# Reading a nanobody interface with holo-[acyl-carrier-protein] synthase

The target is holo-[acyl-carrier-protein] synthase from Eubacteriales: MYPGVDVIEIERVEQAFKRQPKLVERLFTERECKALKGKAVQSYAARFAGKEAILKTLGSELPGLSWHDIEILTNPSGEPIVYLSSRAMAKVSVRGGSQVRVSLSHNRTQAMAFAILT

The starting binder is a nanobody: EVQLVESGGGVVQPGGSLRLSCAASGFSVSDNDMYWYRQAAGIERELIASILPLGITKYVDSVKGRFTISRDNSENTMYLQMNSLRAEDTGLYYCAKPKKPTTTLWVDASEIDYWGQGTLVTVSS

Predicted complex (target, then binder):
């Protein structure tokens, strides 16, 4: 098992998206952007913290990997579901795992995520 | 016009430290993905460190824990703090940026559009 954790300031995410609106599409897939449309910035920040946490479970050198190789969506009950590209899934397999799961949380100022490769 | 000028290279003993600077003009360092590459004699340039969106930094394993990339927006300058230097760190160090941002976490040298002229770091006793 390999854990990953990340915490990010929501205001930092908000200011970055304000300064560079195209950053959203750079970090998130089309499906993620569609799912996040109209949601508050803390939802975006939590998803980004989730991607960083997942990356930490995959190891330190990730040649050719893109932000879009990691996708976090939700099921109807609101639970986060991780979808990995074949390239990202190869990293999971090299580390002896078969899946990655994530939990997301935030308060008023910070968003955080915990991921585990199993 | 985009320009990148590296400085701070020199000769240092093993275990020593150096701080490299990359002075930028024609764009804002805070708004751009920026990279440090190094080139040892007879070898292709290798990516060693990145500063990405939201201030995220990434490092190759060989420098992780020893090197720190940063930037100072008021001086429009990117830095590389290099600690615990080793003989294998000897080489030319380049700062670099692509013309357009990518979704890729690690950029191949062929995707870089702008290079500085390099600053030499020699680690020897």
């Amino acid at each position: 098992m390999y854990p990953g954790v990340d915490v990010i300031e929501i205001e930092r995410v908000e200011q970055a998206f304000k300064r560079q609106p195209k950053l959203v599409e750079r970090l998130f897939t089309e499906r993620e952007c569609k799912a996040l449309k109209g949601k508050a910035v803390q939802s975006y920040a939590a998803r980004f913290a989730g991607k960083e946490a997942i990356l930490k479970t995959l190891g330190s050198e990730l040649p050719g990997l893109s932000w879009h190789d990691i996708e976090i969506l939700t099921n109807p009950s609101g639970e986060p579901i991780v979808y990995l590209s074949s390239r990202a899934m190869a990293k999971v397999s090299v580390r002896g795992g078969s899946q990655v799961r994530v939990s997301l949380s935030h308060n008023r100022t910070q968003a955080m995520a915990f991921a585990i490769l199993t | 016009e985009v320009q990148l000028v590296e400085s701070g290279g020199g000769v240092v003993q093993p275990g020593g430290s150096l701080r490299l600077s990359c002075a930028a003009s024609g764009f804002s360092v805070s708004d751009n993905d920026m990279y440090w590459y190094r080139q040892a004699a007879g070898i292709e340039r290798e990516l060693i460190a990145s500063i990405l969106p939201l201030g995220i930094t990434k490092y190759v394993d060989s420098v992780k824990g020893r090197f720190t990339i940063s930037r100072d927006n008021s001086e429009n300058t990117m830095y590389l703090q290099m600690n615990s230097l080793r003989a294998e760190d000897t080489g030319l160090y380049y700062c670099a940026k692509p013309k357009k941002p990518t979704t890729t976490l690690w950029v191949d040298a062929s995707e870089i559009d702008y290079w500085g002229q390099g600053t030499l770091v020699t680690v020897s006793s």

The target site combines hydrophobic residues (including I8, V13, F48 and W67), basic residues (R12, R19, R26) and acidic residues (D6, E52, E61). All structures come from a model, and their effects on binding are computed, not measured. Each step mutates the parent, the best design so far.

## Step 1

Q: Binder L54, in CDR2, touches target I8, V13, A16 and F48 and makes a backbone hydrogen bond with R12. What does L54M do?

A: It is predicted to be tolerated, and the parent stays. Methionine trades target I8 and R12 for L23, probably offering comparable hydrophobic packing.

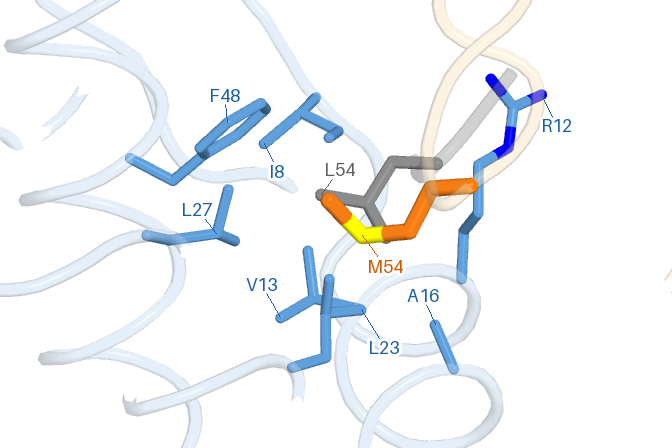
L54M near target V13 and F48, with the old side chain gray, the new orange and target residues blue. In every panel, a dashed line is a polar contact in that particular model; the text counts only contacts that most of the models share.

## Step 2

Q: In CDR1, binder S30 grazes target R19 and Q20, while binder D33 salt-bridges target R26. How does S30T+D33S fare?

A: Computed binding goes down sharply, and no reliable pose emerges. Losing the salt bridge is a plausible cause, but neither mutation is isolated.

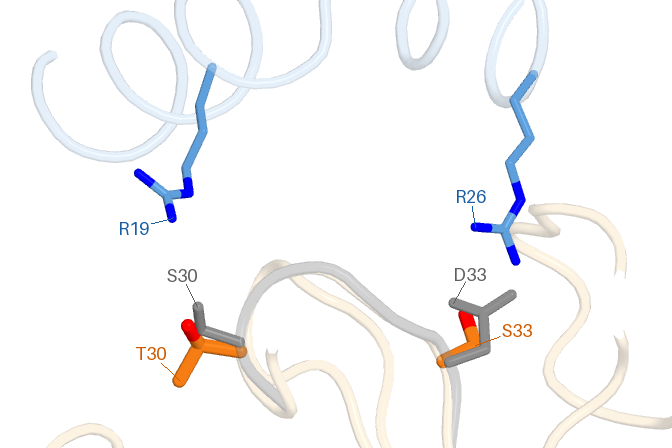
S30T+D33S laid onto the parent's pose, near target R19 and R26.

## Step 3

Q: Binder I56, in CDR2, rests against target F48 and E52. What follows from I56Y?

A: Predicted affinity holds level, so the parent remains. Tyrosine hydrogen-bonds to target D6 and reaches I8, but contacts lost elsewhere with target A16 and L62 may offset this.

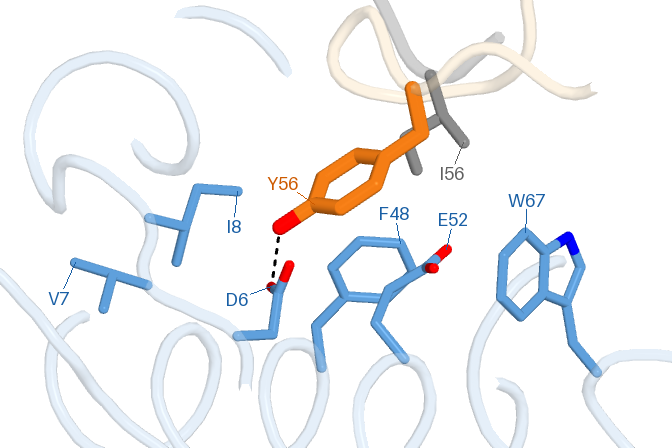
I56Y beside target D6, I8, F48 and E52.

## Step 4

Q: Binder L54 sits among target I8, V13, A16 and F48. What happens with L54R?

A: Predicted affinity falls steeply. The binder cannot be placed with confidence, plausibly because a charge suits this hydrophobic patch poorly, especially near target R12.

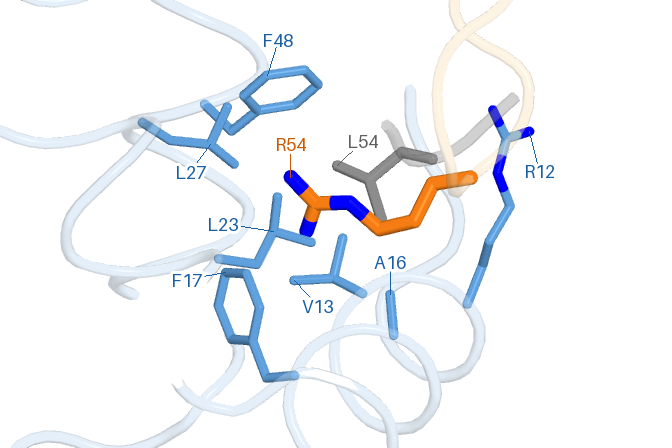
L54R laid onto the parent's pose, near target R12, V13 and F48.

## Step 5

Q: Binder L54 occupies that patch, while T104, in CDR3, brushes target L65 and S66. What does L54Y+T104D do?

A: The pair is predicted to be very damaging and leaves the pose uncertain. Tyrosine may be too bulky, though the aspartate could also contribute.

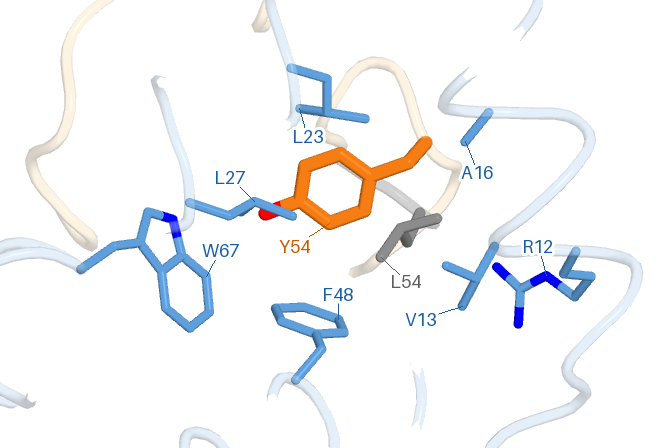
L54Y among target V13, A16, L23 and F48.

## Step 6

Q: Binder D33 pairs with target R26. How does D33E compare?

A: Computed binding is about unchanged, and the parent stays. Glutamate keeps the salt bridge, which may matter more than the packing lost elsewhere on target A16, R26 and H68.

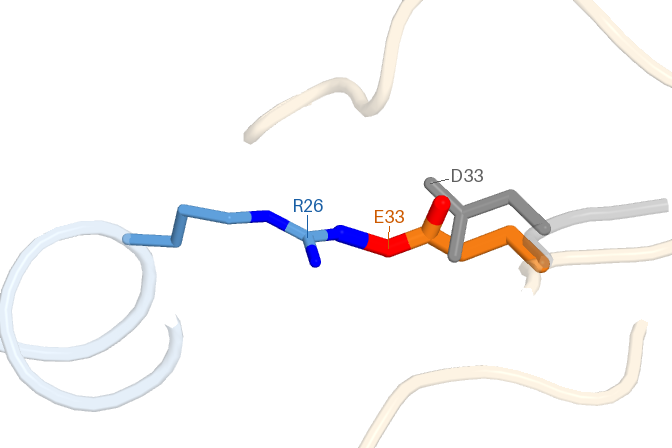
D33E beside target R26.

## Step 7

Q: Binder I56 contacts target F48 and E52. What is the effect of I56R?

A: Predicted affinity rises, making this the new parent. Arginine keeps those contacts, reaches target I8, salt-bridges D6 and hydrogen-bonds to the V7 backbone. These additions may outweigh its closeness to positive target R12 and binder L54's lost contact with target A16.

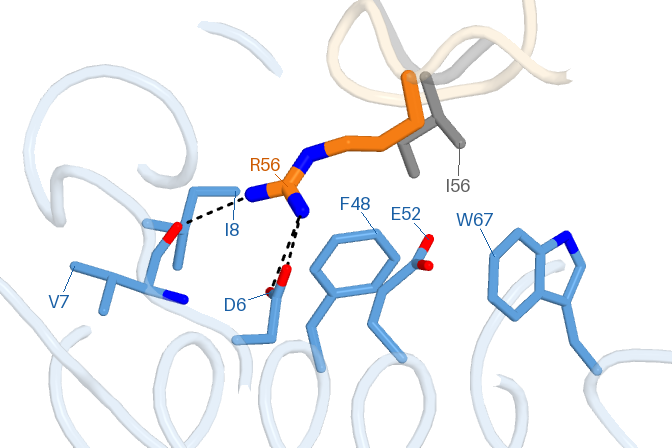
I56R among target D6, V7, I8, F48 and E52.

## Step 8

Q: Binder L54 now touches target I8, R12, V13 and F48, and binder R56 pairs with target D6. What about L54N+R56Q?

A: Computed binding goes far down, with no dependable pose. Placing polar asparagine in a hydrophobic patch is a likely cause, although the two effects cannot be separated.

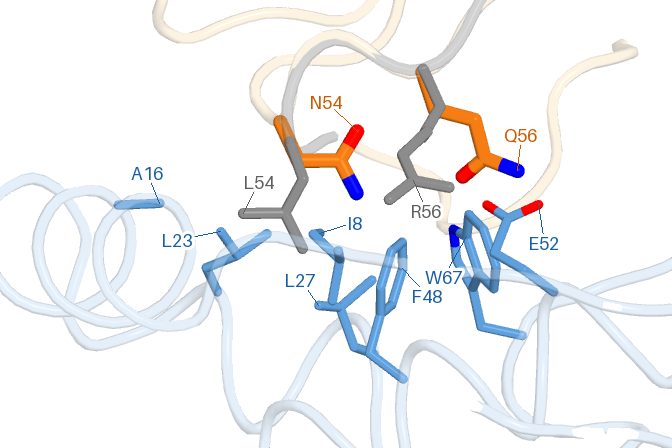
L54N+R56Q laid onto the parent's pose, near target I8, F48 and E52.

## Step 9

Q: Binder S28, in CDR1, has no lasting target contact. What does S28W do?

A: Predicted affinity barely moves, and the parent is retained. Tryptophan also finds no steady partner, suggesting that this position lies outside the interface.

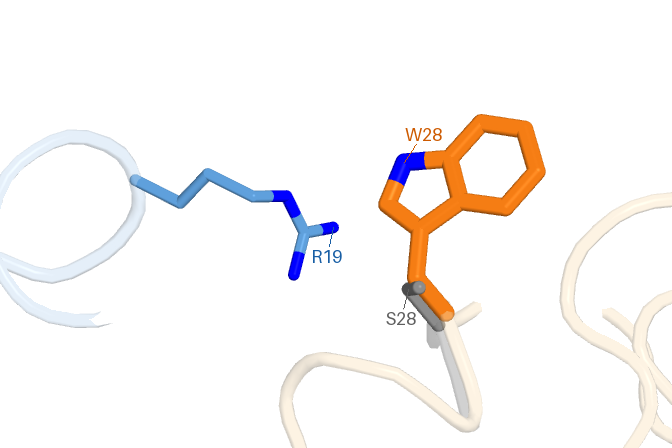
S28W with target R19.

## Step 10

Q: Binder K58, in CDR2, salt-bridges target E52, and T102, in CDR3, makes a backbone hydrogen bond with target R26. How does K58H+T102L fare?

A: It is predicted to be damaging. Both interactions fade to glancing contacts, and binder T103 stops packing against target R26 and H68. Either mutation could be responsible.

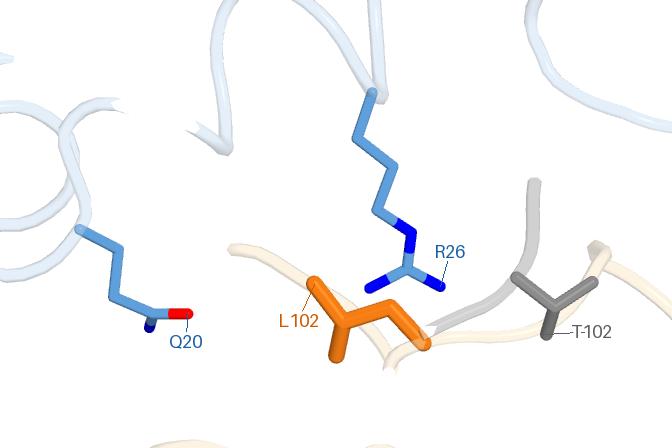
T102L near target Q20 and R26.

## Step 11

Q: Binder K58 pairs with target E52. What follows from K58R?

A: The swap is predicted to be tolerated but is not carried forward. Arginine preserves the salt bridge, so either positive side chain seems to serve.

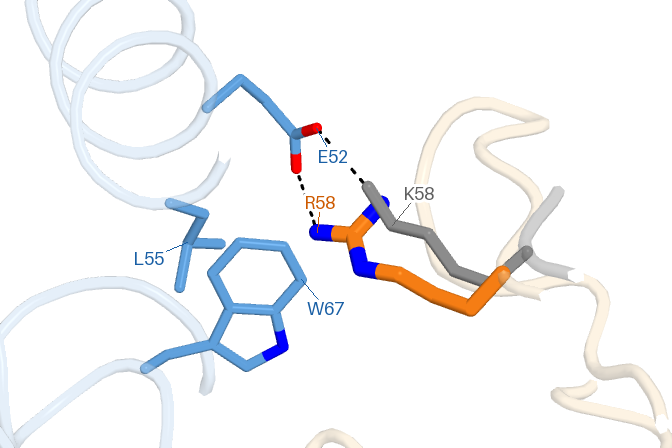
K58R near target E52, L55 and W67.

## Step 12

Q: Binder S30 lightly touches target R19 and Q20, and binder T104 now rests on target G64. What does S30R+T104S do?

A: Computed binding goes up, and both mutations enter the parent. R30 packs against target R19 despite their like charges, S104 skims target L65 and S66, and binder T103 loses its hydrogen bonding to S66. These contacts do not clearly explain the gain or assign it to either mutation.

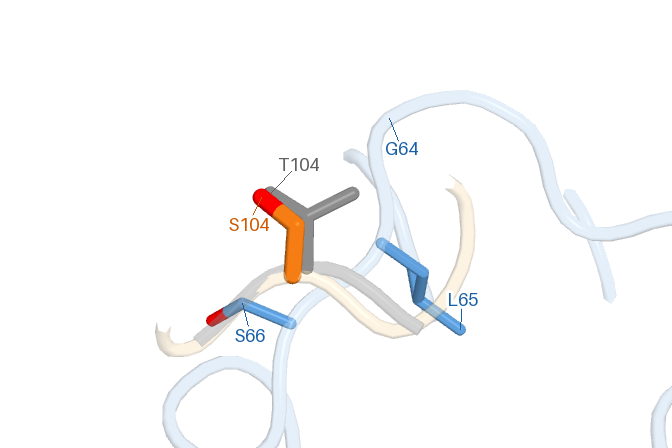
T104S beside target G64, L65 and S66.

## Step 13

Q: Binder G55, in CDR2, makes no steady target contact. What happens with G55D?

A: Predicted affinity stays about the same, as does the choice of parent. Aspartate salt-bridges target R12, but the cost of shedding water or losing glycine's flexibility may cancel the benefit.

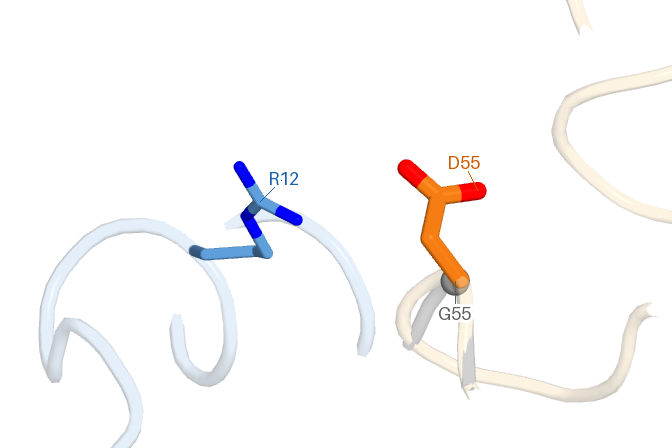
G55D beside target R12.

## Step 14

Q: Binder P98, in CDR3, also lacks a steady target contact. How does P98L fare?

A: It is predicted to be advantageous and joins the parent. Leucine makes no lasting contact either, though binder framework residue K64 gains a hydrogen bond to target S60. The effect may be indirect, through loop shape.

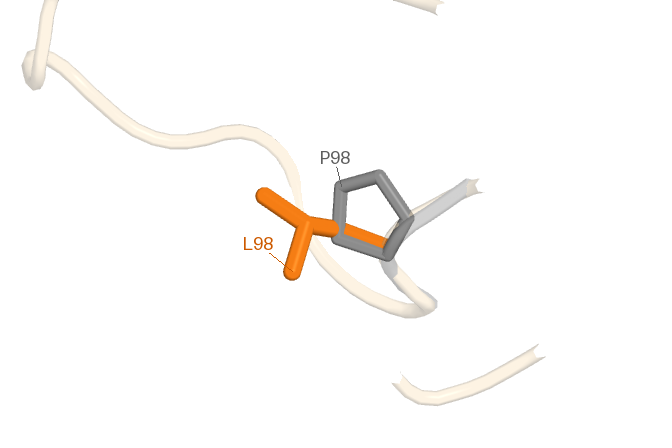
P98L, with no target residue close enough to draw.

## Step 15

Q: Binder R56 engages target D6, V7, I8, F48 and E52. What does R56A do?

A: Computed binding holds roughly steady, and the parent keeps R56. Alanine only grazes target F48, E52 and W67, while binder L52 gains packing on W67, perhaps compensating. Arginine's contacts thus appear dispensable in this parent.

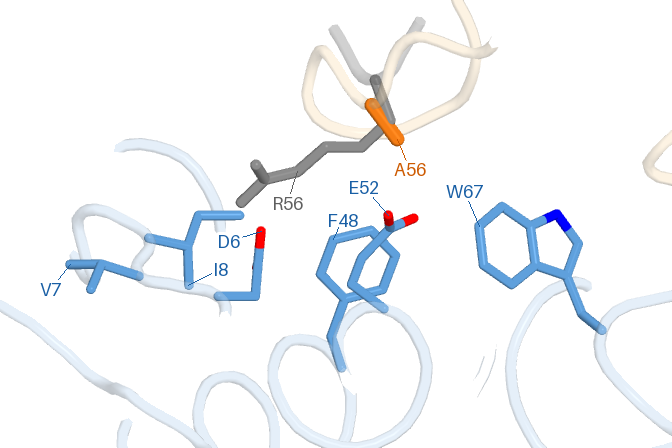
R56A near target D6, F48, E52 and W67.

## Step 16

Q: Binder T102 has a backbone hydrogen bond with target R26. In the same loop, L105 touches target L55, L65, S66 and W67 and bonds backbone to backbone with L65. What about T102G+L105K?

A: Predicted affinity falls. G102 keeps its bond, while K105 salt-bridges target E52 and E61 but loses L65 and S66. The new charge pairs may not replace leucine's fit, though glycine could also loosen the loop.

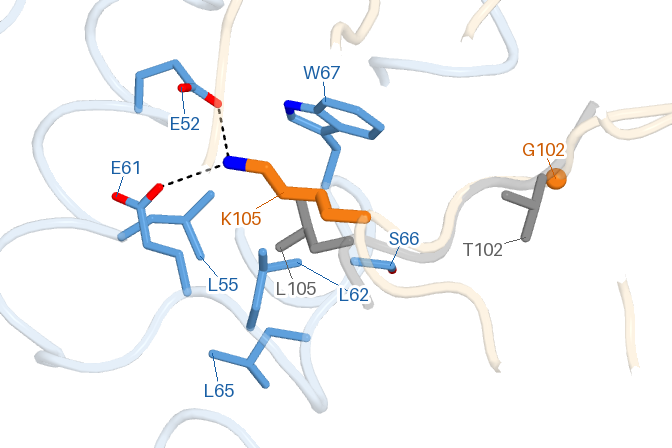
T102G+L105K with target E52, E61, L65 and W67.

## Step 17

Q: Binder T102 meets target R26 through that backbone hydrogen bond. What is the effect of T102W?

A: It is predicted to be severely damaging. Tryptophan lies against R26 but loses the bond, and contacts elsewhere with target S60, E61 and H68 are lost. Its bulk may shift the binder.

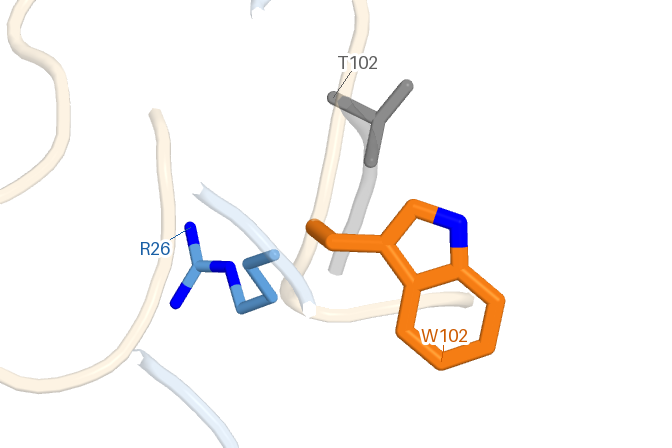
T102W beside target R26.

## Step 18

Q: Binder D33 and R56 salt-bridge target R26 and D6, respectively. How does D33S+R56K fare?

A: Computed binding goes down heavily, without a trustworthy pose. D33S is the likelier cause, since position 56 tolerates alanine and step 2 shares this mutation, but it is never tested alone.

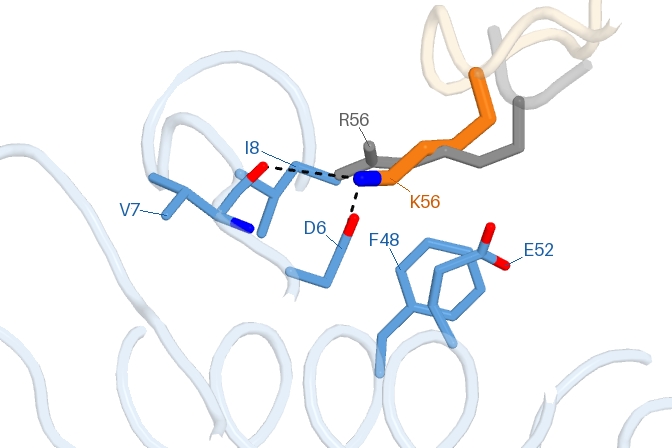
R56K near target D6, F48 and E52.

## What this target wants

The best design carries S30R+I56R+P98L+T104S, and its predicted binding is far better than the start's: EVQLVESGGGVVQPGGSLRLSCAASGFSVRDNDMYWYRQAAGIERELIASILPLGRTKYVDSVKGRFTISRDNSENTMYLQMNSLRAEDTGLYYCAKLKKPTTSLWVDASEIDYWGQGTLVTVSS

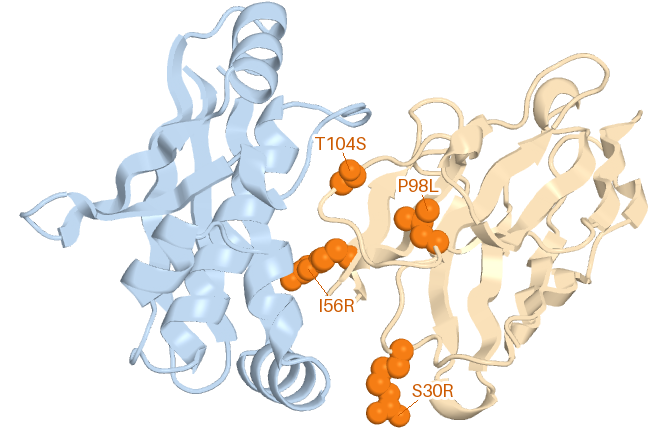
The final complex, with the target pale blue, the binder pale orange and side chains that differ from the start as orange spheres.

The predictions favor a flexible or branched hydrophobic side chain, methionine or leucine, at binder position 54, against target V13 and F48. Around it they favor complementary charges: an acid at binder 33 for target R26, and lysine or arginine at binder 58 for target E52. Binder position 56 is more permissive: arginine improves on isoleucine, yet alanine later does about as well.

In CDR3, the predictions favor keeping T102 with its backbone hydrogen bond to target R26, and probably L105 against target L65 and W67. They also favor binder L98 and the R30 and S104 pair, for less certain reasons.

The clearest choices to avoid are arginine at binder 54 and tryptophan at 102. Paired mutations also argue against tyrosine or asparagine at 54, serine at 33, histidine at 58 and lysine at 105. An extra salt bridge alone does not guarantee higher predicted affinity.